# Substitutions at the interface between a nanobody and a DUF4325 protein

The target was the DUF4325 domain-containing protein from Anaerostipes hadrus.

Target sequence: MMIQLKSFTKDAASRTKGLQLKTKLEHAIKEERNISVDFDGIDKFASPFFNNSFSALGIQYGFGTIEKIELLNISDNGKLVFDSSIENAKFLTMVKKSPLPL

Starting nanobody, numbered sequentially: QVKLEESGGGLVQAGGSLRLSCAASERIPSASYVAWFRQAPGAEREFVAVITWLGGRTYYADSVKGRFTISRDNAKVTVYLQMNNLKREDTAVYFCAVLRWESAGIDPEDYGYWGQGTQVTVSS

Structure prediction before any mutation:
């Protein structure tokens, strides 16, 4: 299953758009699909988007599930924001603190 | 494949200090942690300290909190463990390890790449 971000958002920066992606990803995860997310056309990135999508699902379903998701056409900056979000989610899991902000 | 090499172990008197180093052969995987574990004779490996590679956030076992400091130098791809006020119960083989990308935690099974270990012996 391929999810094109530009089909429902102009950026990868807000909590609200992160939650929209989370819903789409969760559906595909429960159906055990191979998942790709296409970042073509997306040039703005911020942690609330990733915190409320990939990272929230990593906490919920395990990071092995997130590892299987292919990221297509993501810029170096976008990948850095993604990696930082995942790193923080793993840290919170390790210290057993509250989930990342939604 | 990341290869890890520990150094800086040795014999020290109680109350003394040592600094351990863990050099990586290549970049640490993205979204990963580097941790120190230790194993005393006849015991399981136990968590000591961890640092997140990108953000530099740290977490310590209660038994070492306030005495040990983990740090990293991203340019040298090296992690350090400064051990102060050493006690007899700190005697162990110390290992550095890198978190598996799919894991999050402080159990040895969460870590995929390990160094060979360096012996720390604290005498009375």
């Amino acid at each position: 299953m391929m999810i094109q971000l530009k089909s429902f958002t102009k950026d990868a920066a807000s909590r609200t758009k992160g939650l929209q992606l989370k819903t789409k990803l969760e559906h595909a995860i429960k159906e055990e699909r191979n998942i790709s997310v296409d970042f073509d056309g997306i040039d703005k990135f911020a942690s609330p988007f990733f915190n409320n999508s990939f990272s929230a699902l990593g906490i919920q379903y395990g990071f092995g599930t997130i590892e299987k998701i292919e990221l297509l056409n993501i810029s170096d900056n976008g990948k850095l924001v993604f990696d930082s979000s995942i790193e923080n989610a793993k840290f919170l899991t390790m210290v057993k603190k509250s989930p990342l902000p939604l | 494949q990341v290869k890890l090499e520990e150094s800086g172990g040795g014999l020290v008197q109680a109350g003394g200090s040592l600094r351990l180093s863990c050099a990586a052969s290549e970049r640490i995987p993205s979204a990963s942690y580097v941790a120190w574990f230790r194993q005393a004779p006849g015991a399981e490996r136990e968590f000591v300290a961890v640092i997140t590679w990108l953000g530099g956030r740290t977490y310590y076992a209660d038994s070492v909190k306030g005495r040990f400091t983990i740090s990293r130098d991203n340019a040298k791809v090296t992690v350090y463990l400064q051990m102060n006020n050493l006690k007899r119960e700190d005697t162990a083989v110390y290992f550095c390890a890198v978190l598996r990308w799919e894991s999050a935690g402080i159990d040895p099974e969460d870590y995929g790449y390990w160094g060979q270990g360096t012996q720390v012996t604290v005498s009375s």

Every structure and binding outcome here came from computation, and none from experiment.

## E102H

We began in the binder's CDR3, where E102 sat close to another negative charge, the target's E67. With histidine there, the variant was a better predicted binder and became the baseline. H102 formed a hydrogen bond to E67, although later models showed only a glancing contact, so relief of charge repulsion was the likelier benefit.

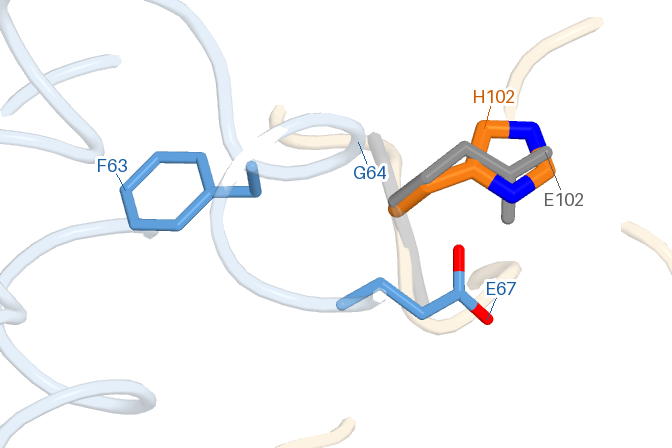
E102H, with the old side chain in gray, the new one in orange, and target residues F63, G64 and E67 in blue. The close-ups each come from a single predicted structure, whose polar contacts are dashed; the text counts only contacts that most of the models share.

## L54Y

Over in CDR2, L54 rested against the target's L80, D83, S84 and E87, and its backbone bonded to E87. Tyrosine was predicted to be deleterious, so leucine stayed. Y54 kept the same partners, but binder Y33 lost its hydrogen bond to the backbone of target K90. Perhaps the larger ring nudged the neighboring loop.

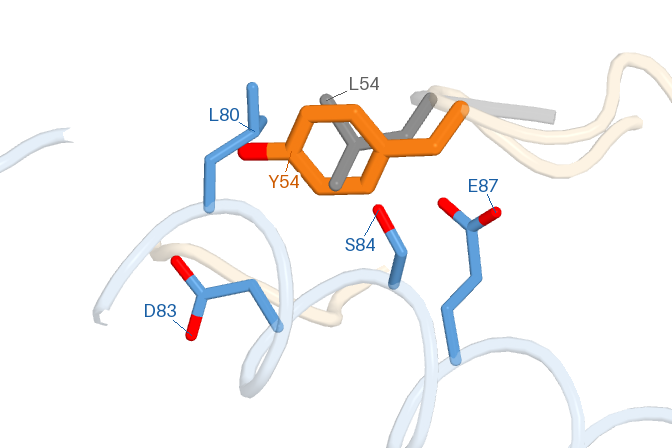
L54Y beside target residues L80, D83, S84 and E87.

## Y33L

Y33 itself, in CDR1, touched the target's E87, K90, F91 and M94, with hydrogen bonds to the backbone of E87, K90 and F91. Replacing it with leucine gave a better predicted binder, and Y33L joined the baseline.

L33 gave up those bonds but still met E87, F91 and M94. Binder L99 now reached K90, while binder Y59 left M94. A compact nonpolar side chain may have fitted this helical surface well enough to outweigh the lost bonds.

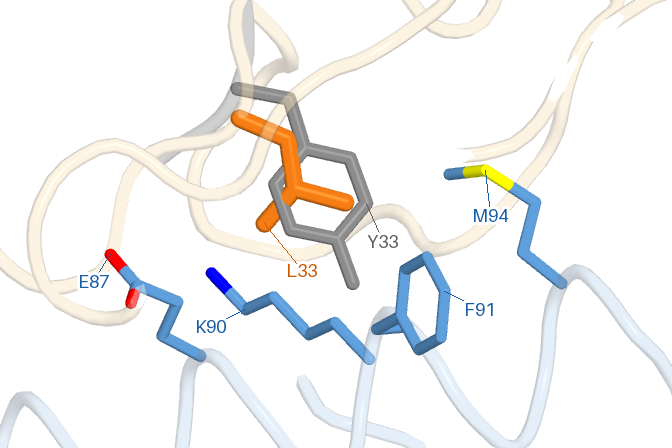
Y33L with target residues E87, K90, F91 and M94.

## P29S+L99S+H102S+S103G

P29 in CDR1 had no lasting contact with the target. In CDR3, L99 leaned on target K90, S103 grazed it, and H102 brushed F63, G64 and E67. The combined variant was a far poorer predicted binder. S99 lost K90, binder L33 lost E87 and F91, and binder S30 lost a hydrogen bond to target K79. Smaller, more flexible residues may have loosened both loops, though no single substitution could be blamed.

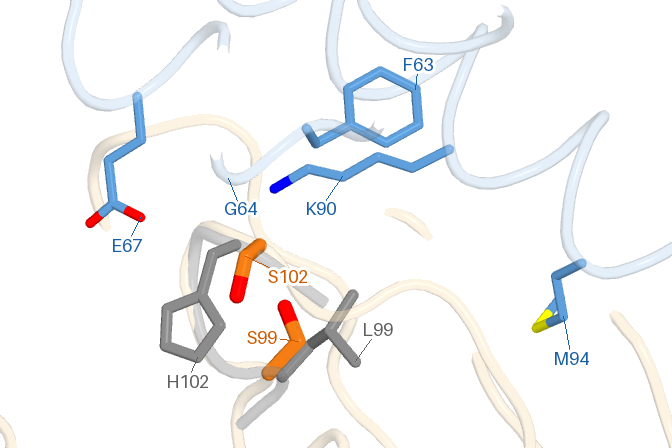
H102S and L99S with target residues F63, G64, E67, K90 and M94.

## A31S+L54S+R57N+Y111F

A31 in CDR1 lay against the target's D83 and I86, with a backbone bond to K90. In CDR2, L54 covered the patch around L80, and R57 bonded to N88 and touched F91. Y111 in CDR3 skimmed M94. Together, the substitutions were predicted to be strongly deleterious. No reliable complex emerged, so any role for the shortened CDR2 side chains remained a guess.

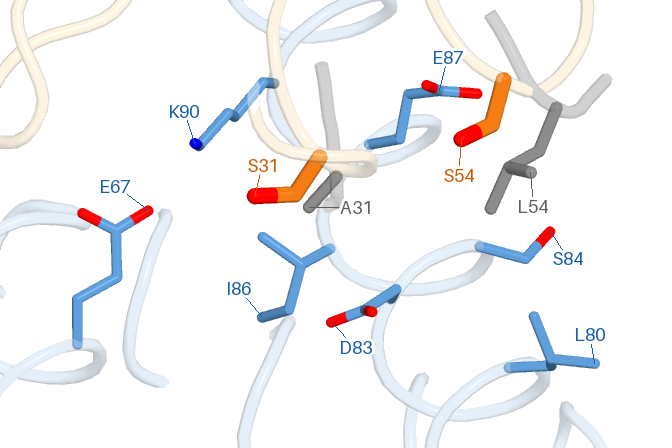
A31S and L54S with target residues including L80, D83, I86 and E87.

## S32E+L33I+V50I+T52V

In CDR1, S32 grazed target E87, and L33 met E87, F91 and M94. In CDR2, V50 touched M94, while T52 bonded to E87 and lay against F91. This variant was a much poorer predicted binder and could not be placed with confidence. Adding a negative charge near E87 while removing a hydroxyl that bonded to it was one plausible cause.

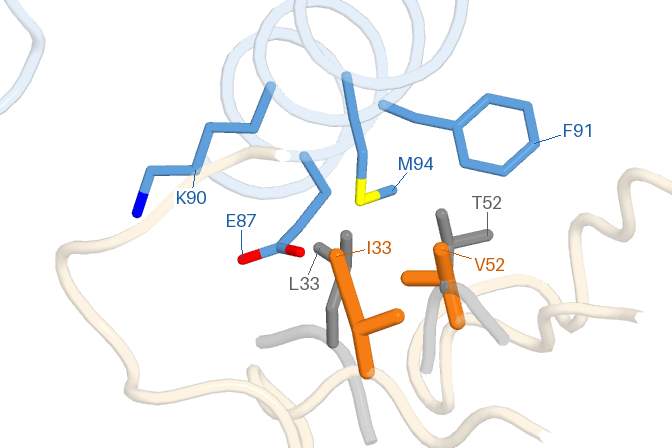
L33I and T52V with target residues E87, K90, F91 and M94.

## Y111I

Next came a lone substitution at Y111, the CDR3 residue that only skimmed target M94. Isoleucine was predicted to be strongly deleterious. I111 made no lasting contact, and the binder shifted, separating its S30, L33 and L99 from the target's K79, E87 and K90, respectively. The tyrosine may have supported the shape of the binder's own loop.

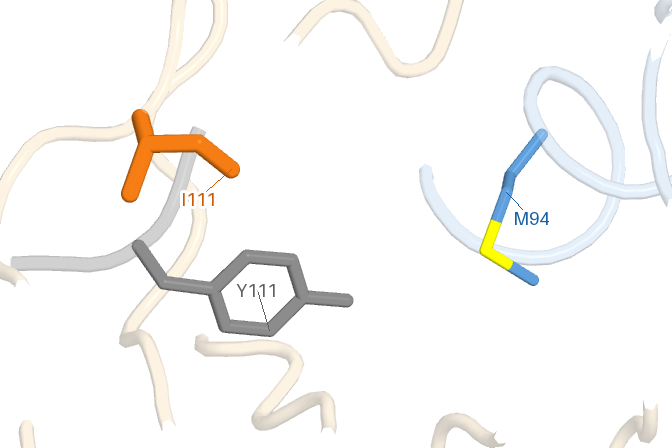
Y111I near target residue M94.

## L54A

Back in CDR2, alanine replaced the leucine that spanned the target's L80, D83, S84 and E87. The result was a far poorer predicted binder, with no dependable placement on the target. A methyl group probably could not fill the space that leucine had occupied against the helix.

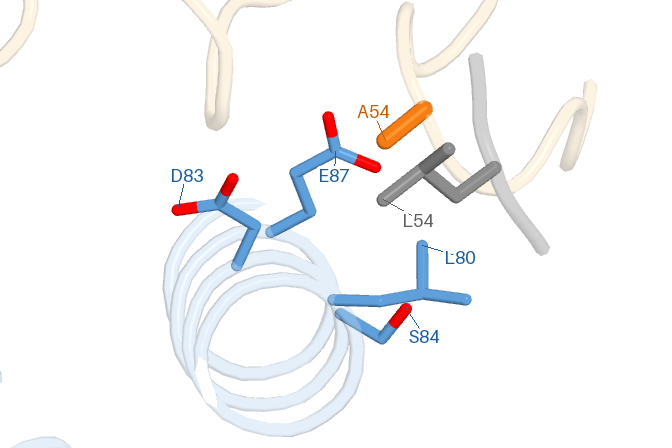
L54A with target residues L80, D83, S84 and E87.

## A104Q

A104 in CDR3 nestled among the target's F63, K90 and T93. Glutamine here was predicted to be highly deleterious. Yet Q104 kept the same partners, and binder Y59 even regained target M94, so the contacts did not explain the result. A long polar side chain may have been costly in a niche suited to a methyl group.

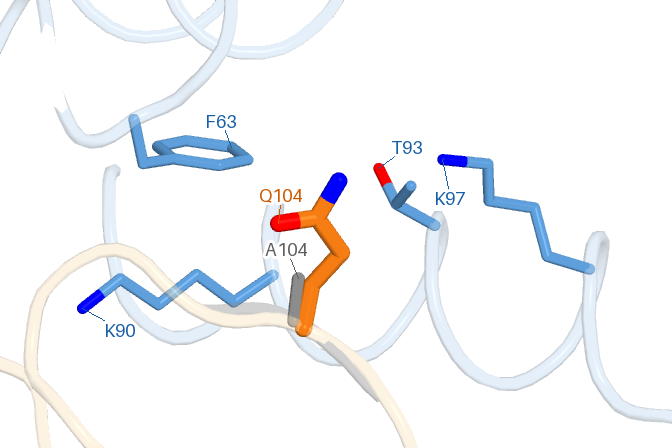
A104Q with target residues F63, K90, T93 and K97.

## T52M

T52 in CDR2 sat against the target's E87 and F91 and hydrogen bonded to the glutamate. With methionine, the nanobody was a much poorer predicted binder. M52 additionally reached N88 but lost the hydrogen bond. Farther away, binder S30 lost its bond to K79, and binder W101 left F63. Both the missing hydroxyl and the added length could have mattered.

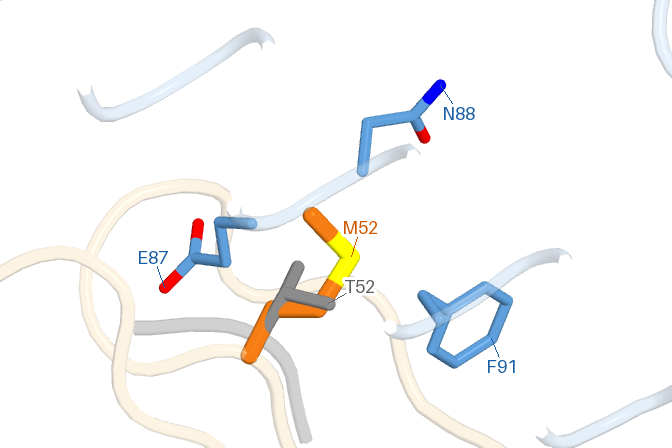
T52M with target residues E87, N88 and F91.

## R57Y

Further along CDR2, R57 lay across target F91 and bonded to N88. The change to tyrosine was predicted to be strongly deleterious. Y57 kept F91 without the N88 bond, binder L33 lost E87, and binder Y59 regained M94. A rigid ring probably could not reproduce the flexible reach or positive charge of arginine.

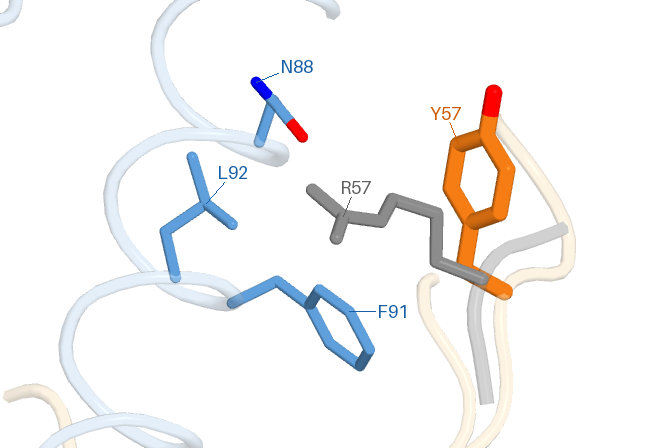
R57Y with target residues N88, F91 and L92.

## A31V+T52V+R57Q+T58G

This variant altered A31 in CDR1, which met the target's D83, I86 and K90. In CDR2 it altered T52 and R57, bonded to E87 and N88 respectively, and T58, at the edge of F91. It was a far poorer predicted binder and yielded no trustworthy complex. Disturbed CDR2 hydrogen bonds may have contributed, but the effects could not be separated.

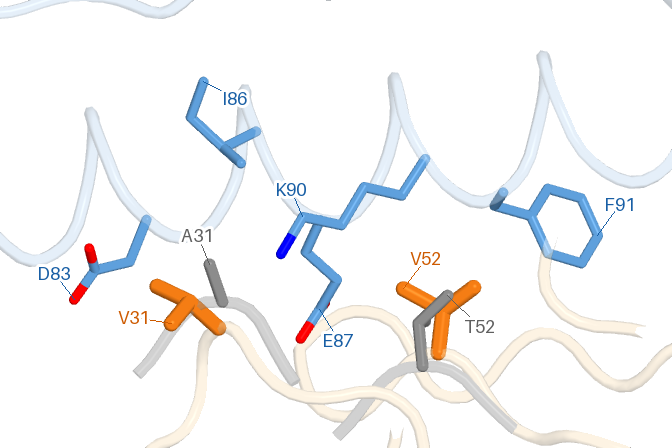
A31V and T52V, laid onto the baseline pose, with target residues D83, I86, E87, K90 and F91.

## S32L

S32 in CDR1 made only slight contact with target E87. Leucine in its place was predicted to be severely deleterious, leaving the binding mode unresolved. So faint a contact hardly explained this, and the loop may have needed a small or polar residue to keep its shape.

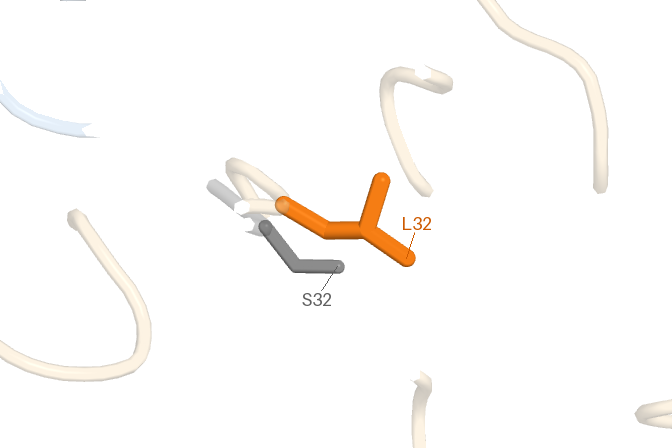
S32L, with no target residue close enough to be drawn.

## L54V

Valine was then tried at position 54 of CDR2, where leucine touched the target's L80, D83, S84 and E87. It made a much poorer predicted binder. V54 held L80 and E87, backbone bond included, but lost D83 and S84, and binder S30 lost its bond to K79. Taken with tyrosine and alanine, this suggested that leucine's particular length and shape mattered.

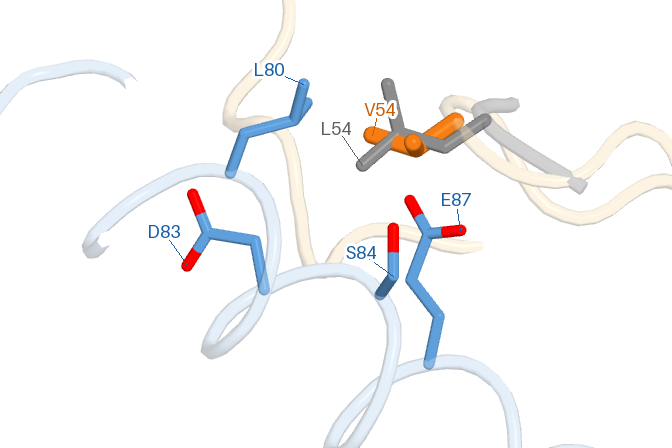
L54V with target residues L80, D83, S84 and E87.

## Y59M

Y59 in CDR2 rested on the target's nonpolar F91 and V95. Methionine was predicted to be neutral, and the baseline kept tyrosine. M59 held those partners and added M94, which also gained binder L99 but lost binder V50 and I106. The patch seemed to have traded one hydrophobic arrangement for a comparable one.

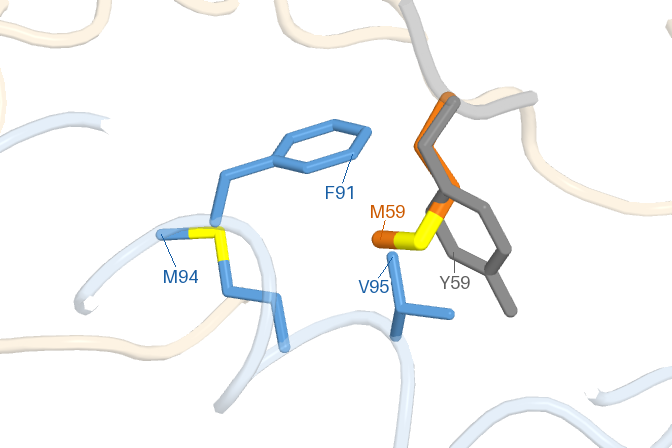
Y59M with target residues F91, M94 and V95.

## S30A+T58V+G105I+I106L

S30 in CDR1 bonded to target K79 and touched D83, and T58 in CDR2 grazed F91. In CDR3, I106 lay against M94, with G105 just in reach of it. This set was predicted to be strongly deleterious.

A30 kept D83 without the K79 bond, and neither I105 nor L106 held a stable contact. Binder L33, L54 and L99 also lost contacts. Bulk in place of glycine might have distorted CDR3, although no variant tested that alone.

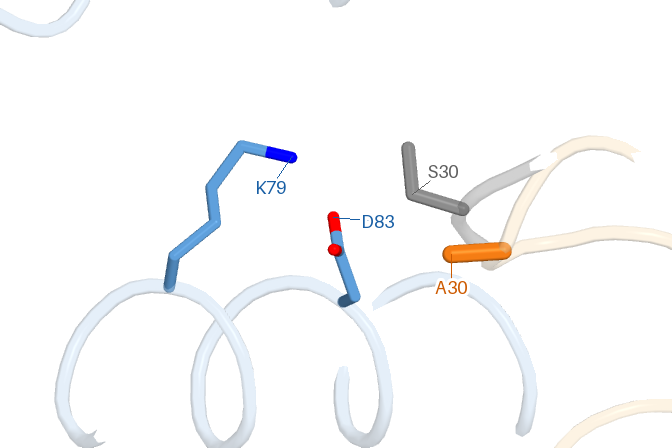
S30A with target residues K79 and D83.

## L33N+G55D+R57N+G105S

L33 in CDR1 met the target's E87, F91 and M94. In CDR2, the G55 backbone bonded to E87 and R57 to N88, while G105 in CDR3 brushed M94. The variant was a far poorer predicted binder, and no convincing complex was found. An aspartate beside E87 and a polar residue facing F91 and M94 were both possible liabilities.

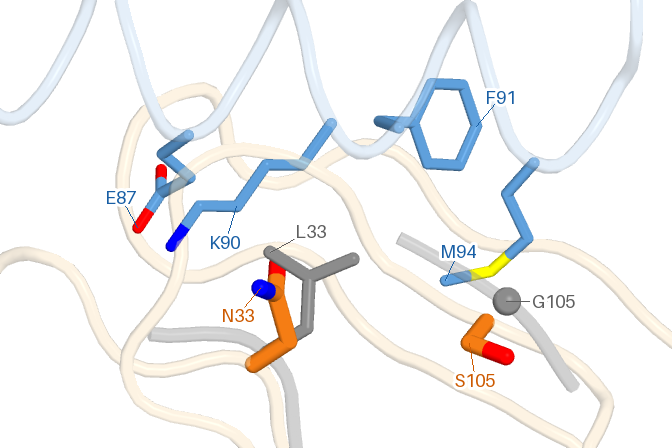
L33N and G105S, laid onto the baseline pose, with target residues E87, K90, F91 and M94.

## S30G+A31P+G55T+H102K

In CDR1, S30 bonded to target K79 and touched D83, while A31 met D83 and I86 and made a backbone bond to K90. G55 in CDR2 offered its backbone to E87, and H102 in CDR3 brushed F63, G64 and E67. The combination was predicted to be beneficial and became the baseline.

T55 kept the backbone bond, added hydrogen bonds to E87 and N88, and settled against S84 and N88. P31 retained D83 and I86 without the K90 bond, while G30 and K102 made only light contact. New backbone bonds ran from binder S32 to E87 and from binder R100 and S103 to K90. In exchange, binder L33 lost F91, L54 lost S84, and R57 lost its N88 bond. Threonine's added bonds or a loop stiffened by proline may have helped, but neither was tested alone.

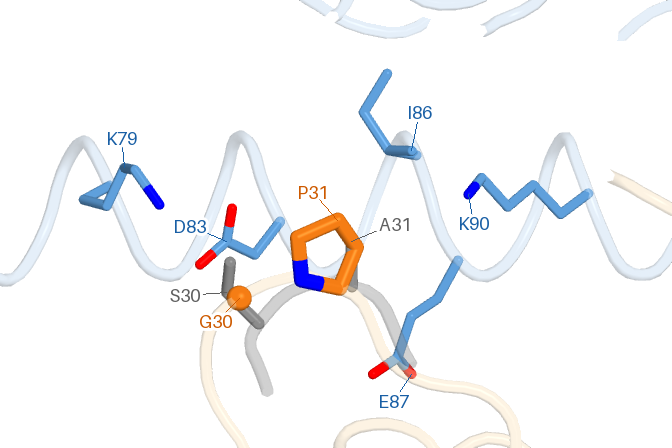
A31P and S30G with target residues K79, D83, I86, E87 and K90.

## S32Y+T52I+R57K+L99F

On this baseline, S32 in CDR1 bonded through its backbone to target E87. In CDR2, T52 touched E87 and F91, and R57 lay on F91. L99 in CDR3 grazed K90. Replacing them produced a much poorer predicted binder, with no reliable placement. Crowding around E87 was a possible cause, consistent with the earlier results for larger residues at 32 and 52.

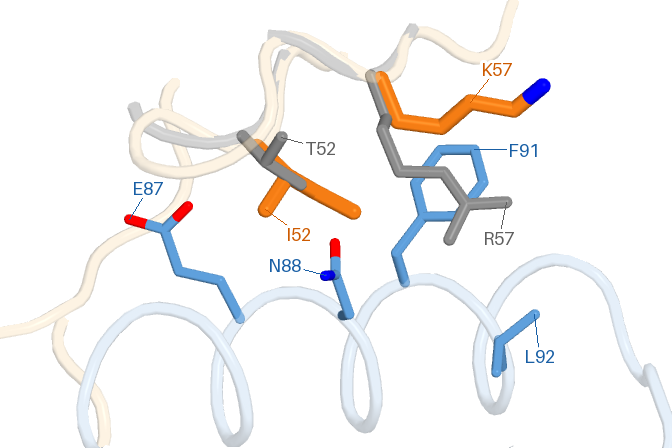
T52I and R57K, laid onto the baseline pose, with target residues E87, N88, F91 and L92.

## S30G+A31P+Y33L+G55T+E102K

These substitutions made up the best design, with position 102 reaching lysine by way of histidine. It was a far better predicted binder than the starting nanobody, and its interface was modelled with confidence.

Final sequence: QVKLEESGGGLVQAGGSLRLSCAASERIPGPSLVAWFRQAPGAEREFVAVITWLTGRTYYADSVKGRFTISRDNAKVTVYLQMNNLKREDTAVYFCAVLRWKSAGIDPEDYGYWGQGTQVTVSS

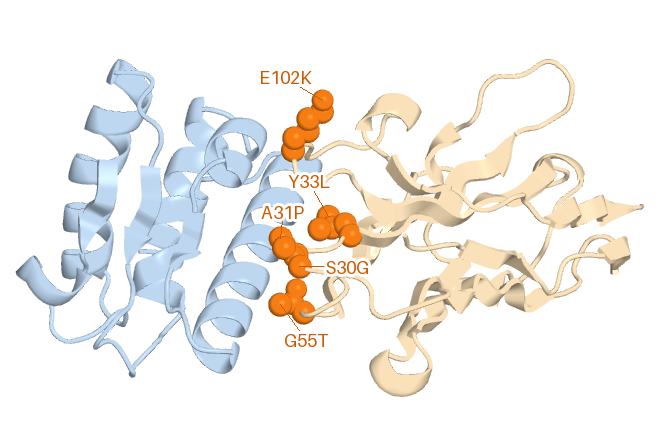
The final complex, with the target in pale blue, the binder in pale orange, and side chains that differ from the start as orange spheres.

So what did this target want from a binder? The predictions favored hydrogen bonds to its E87 and K90, largely from the binder's backbone, surrounded by closely fitted side chains. Near E87, they favored a small serine at binder position 32, threonine at 52, and leucine at 33 and 54. Proline at 31 and threonine at 55 were supported only as part of a combination.

Along the target's F91, M94 and V95, the preferred design placed V50, the long side chain of R57, and a hydrophobic residue at 59, where tyrosine and methionine served about equally. In CDR3, W101, which was never varied, covered the target's F63, I66, E67, F82 and I86. The predictions also favored a small alanine at 104 and keeping tyrosine at 111, despite its slight contact.

They argued against a negative charge at binder position 102 facing target E67, extra bulk at 32, 52 or 104, tyrosine at 57, and every tested departure from leucine at 54.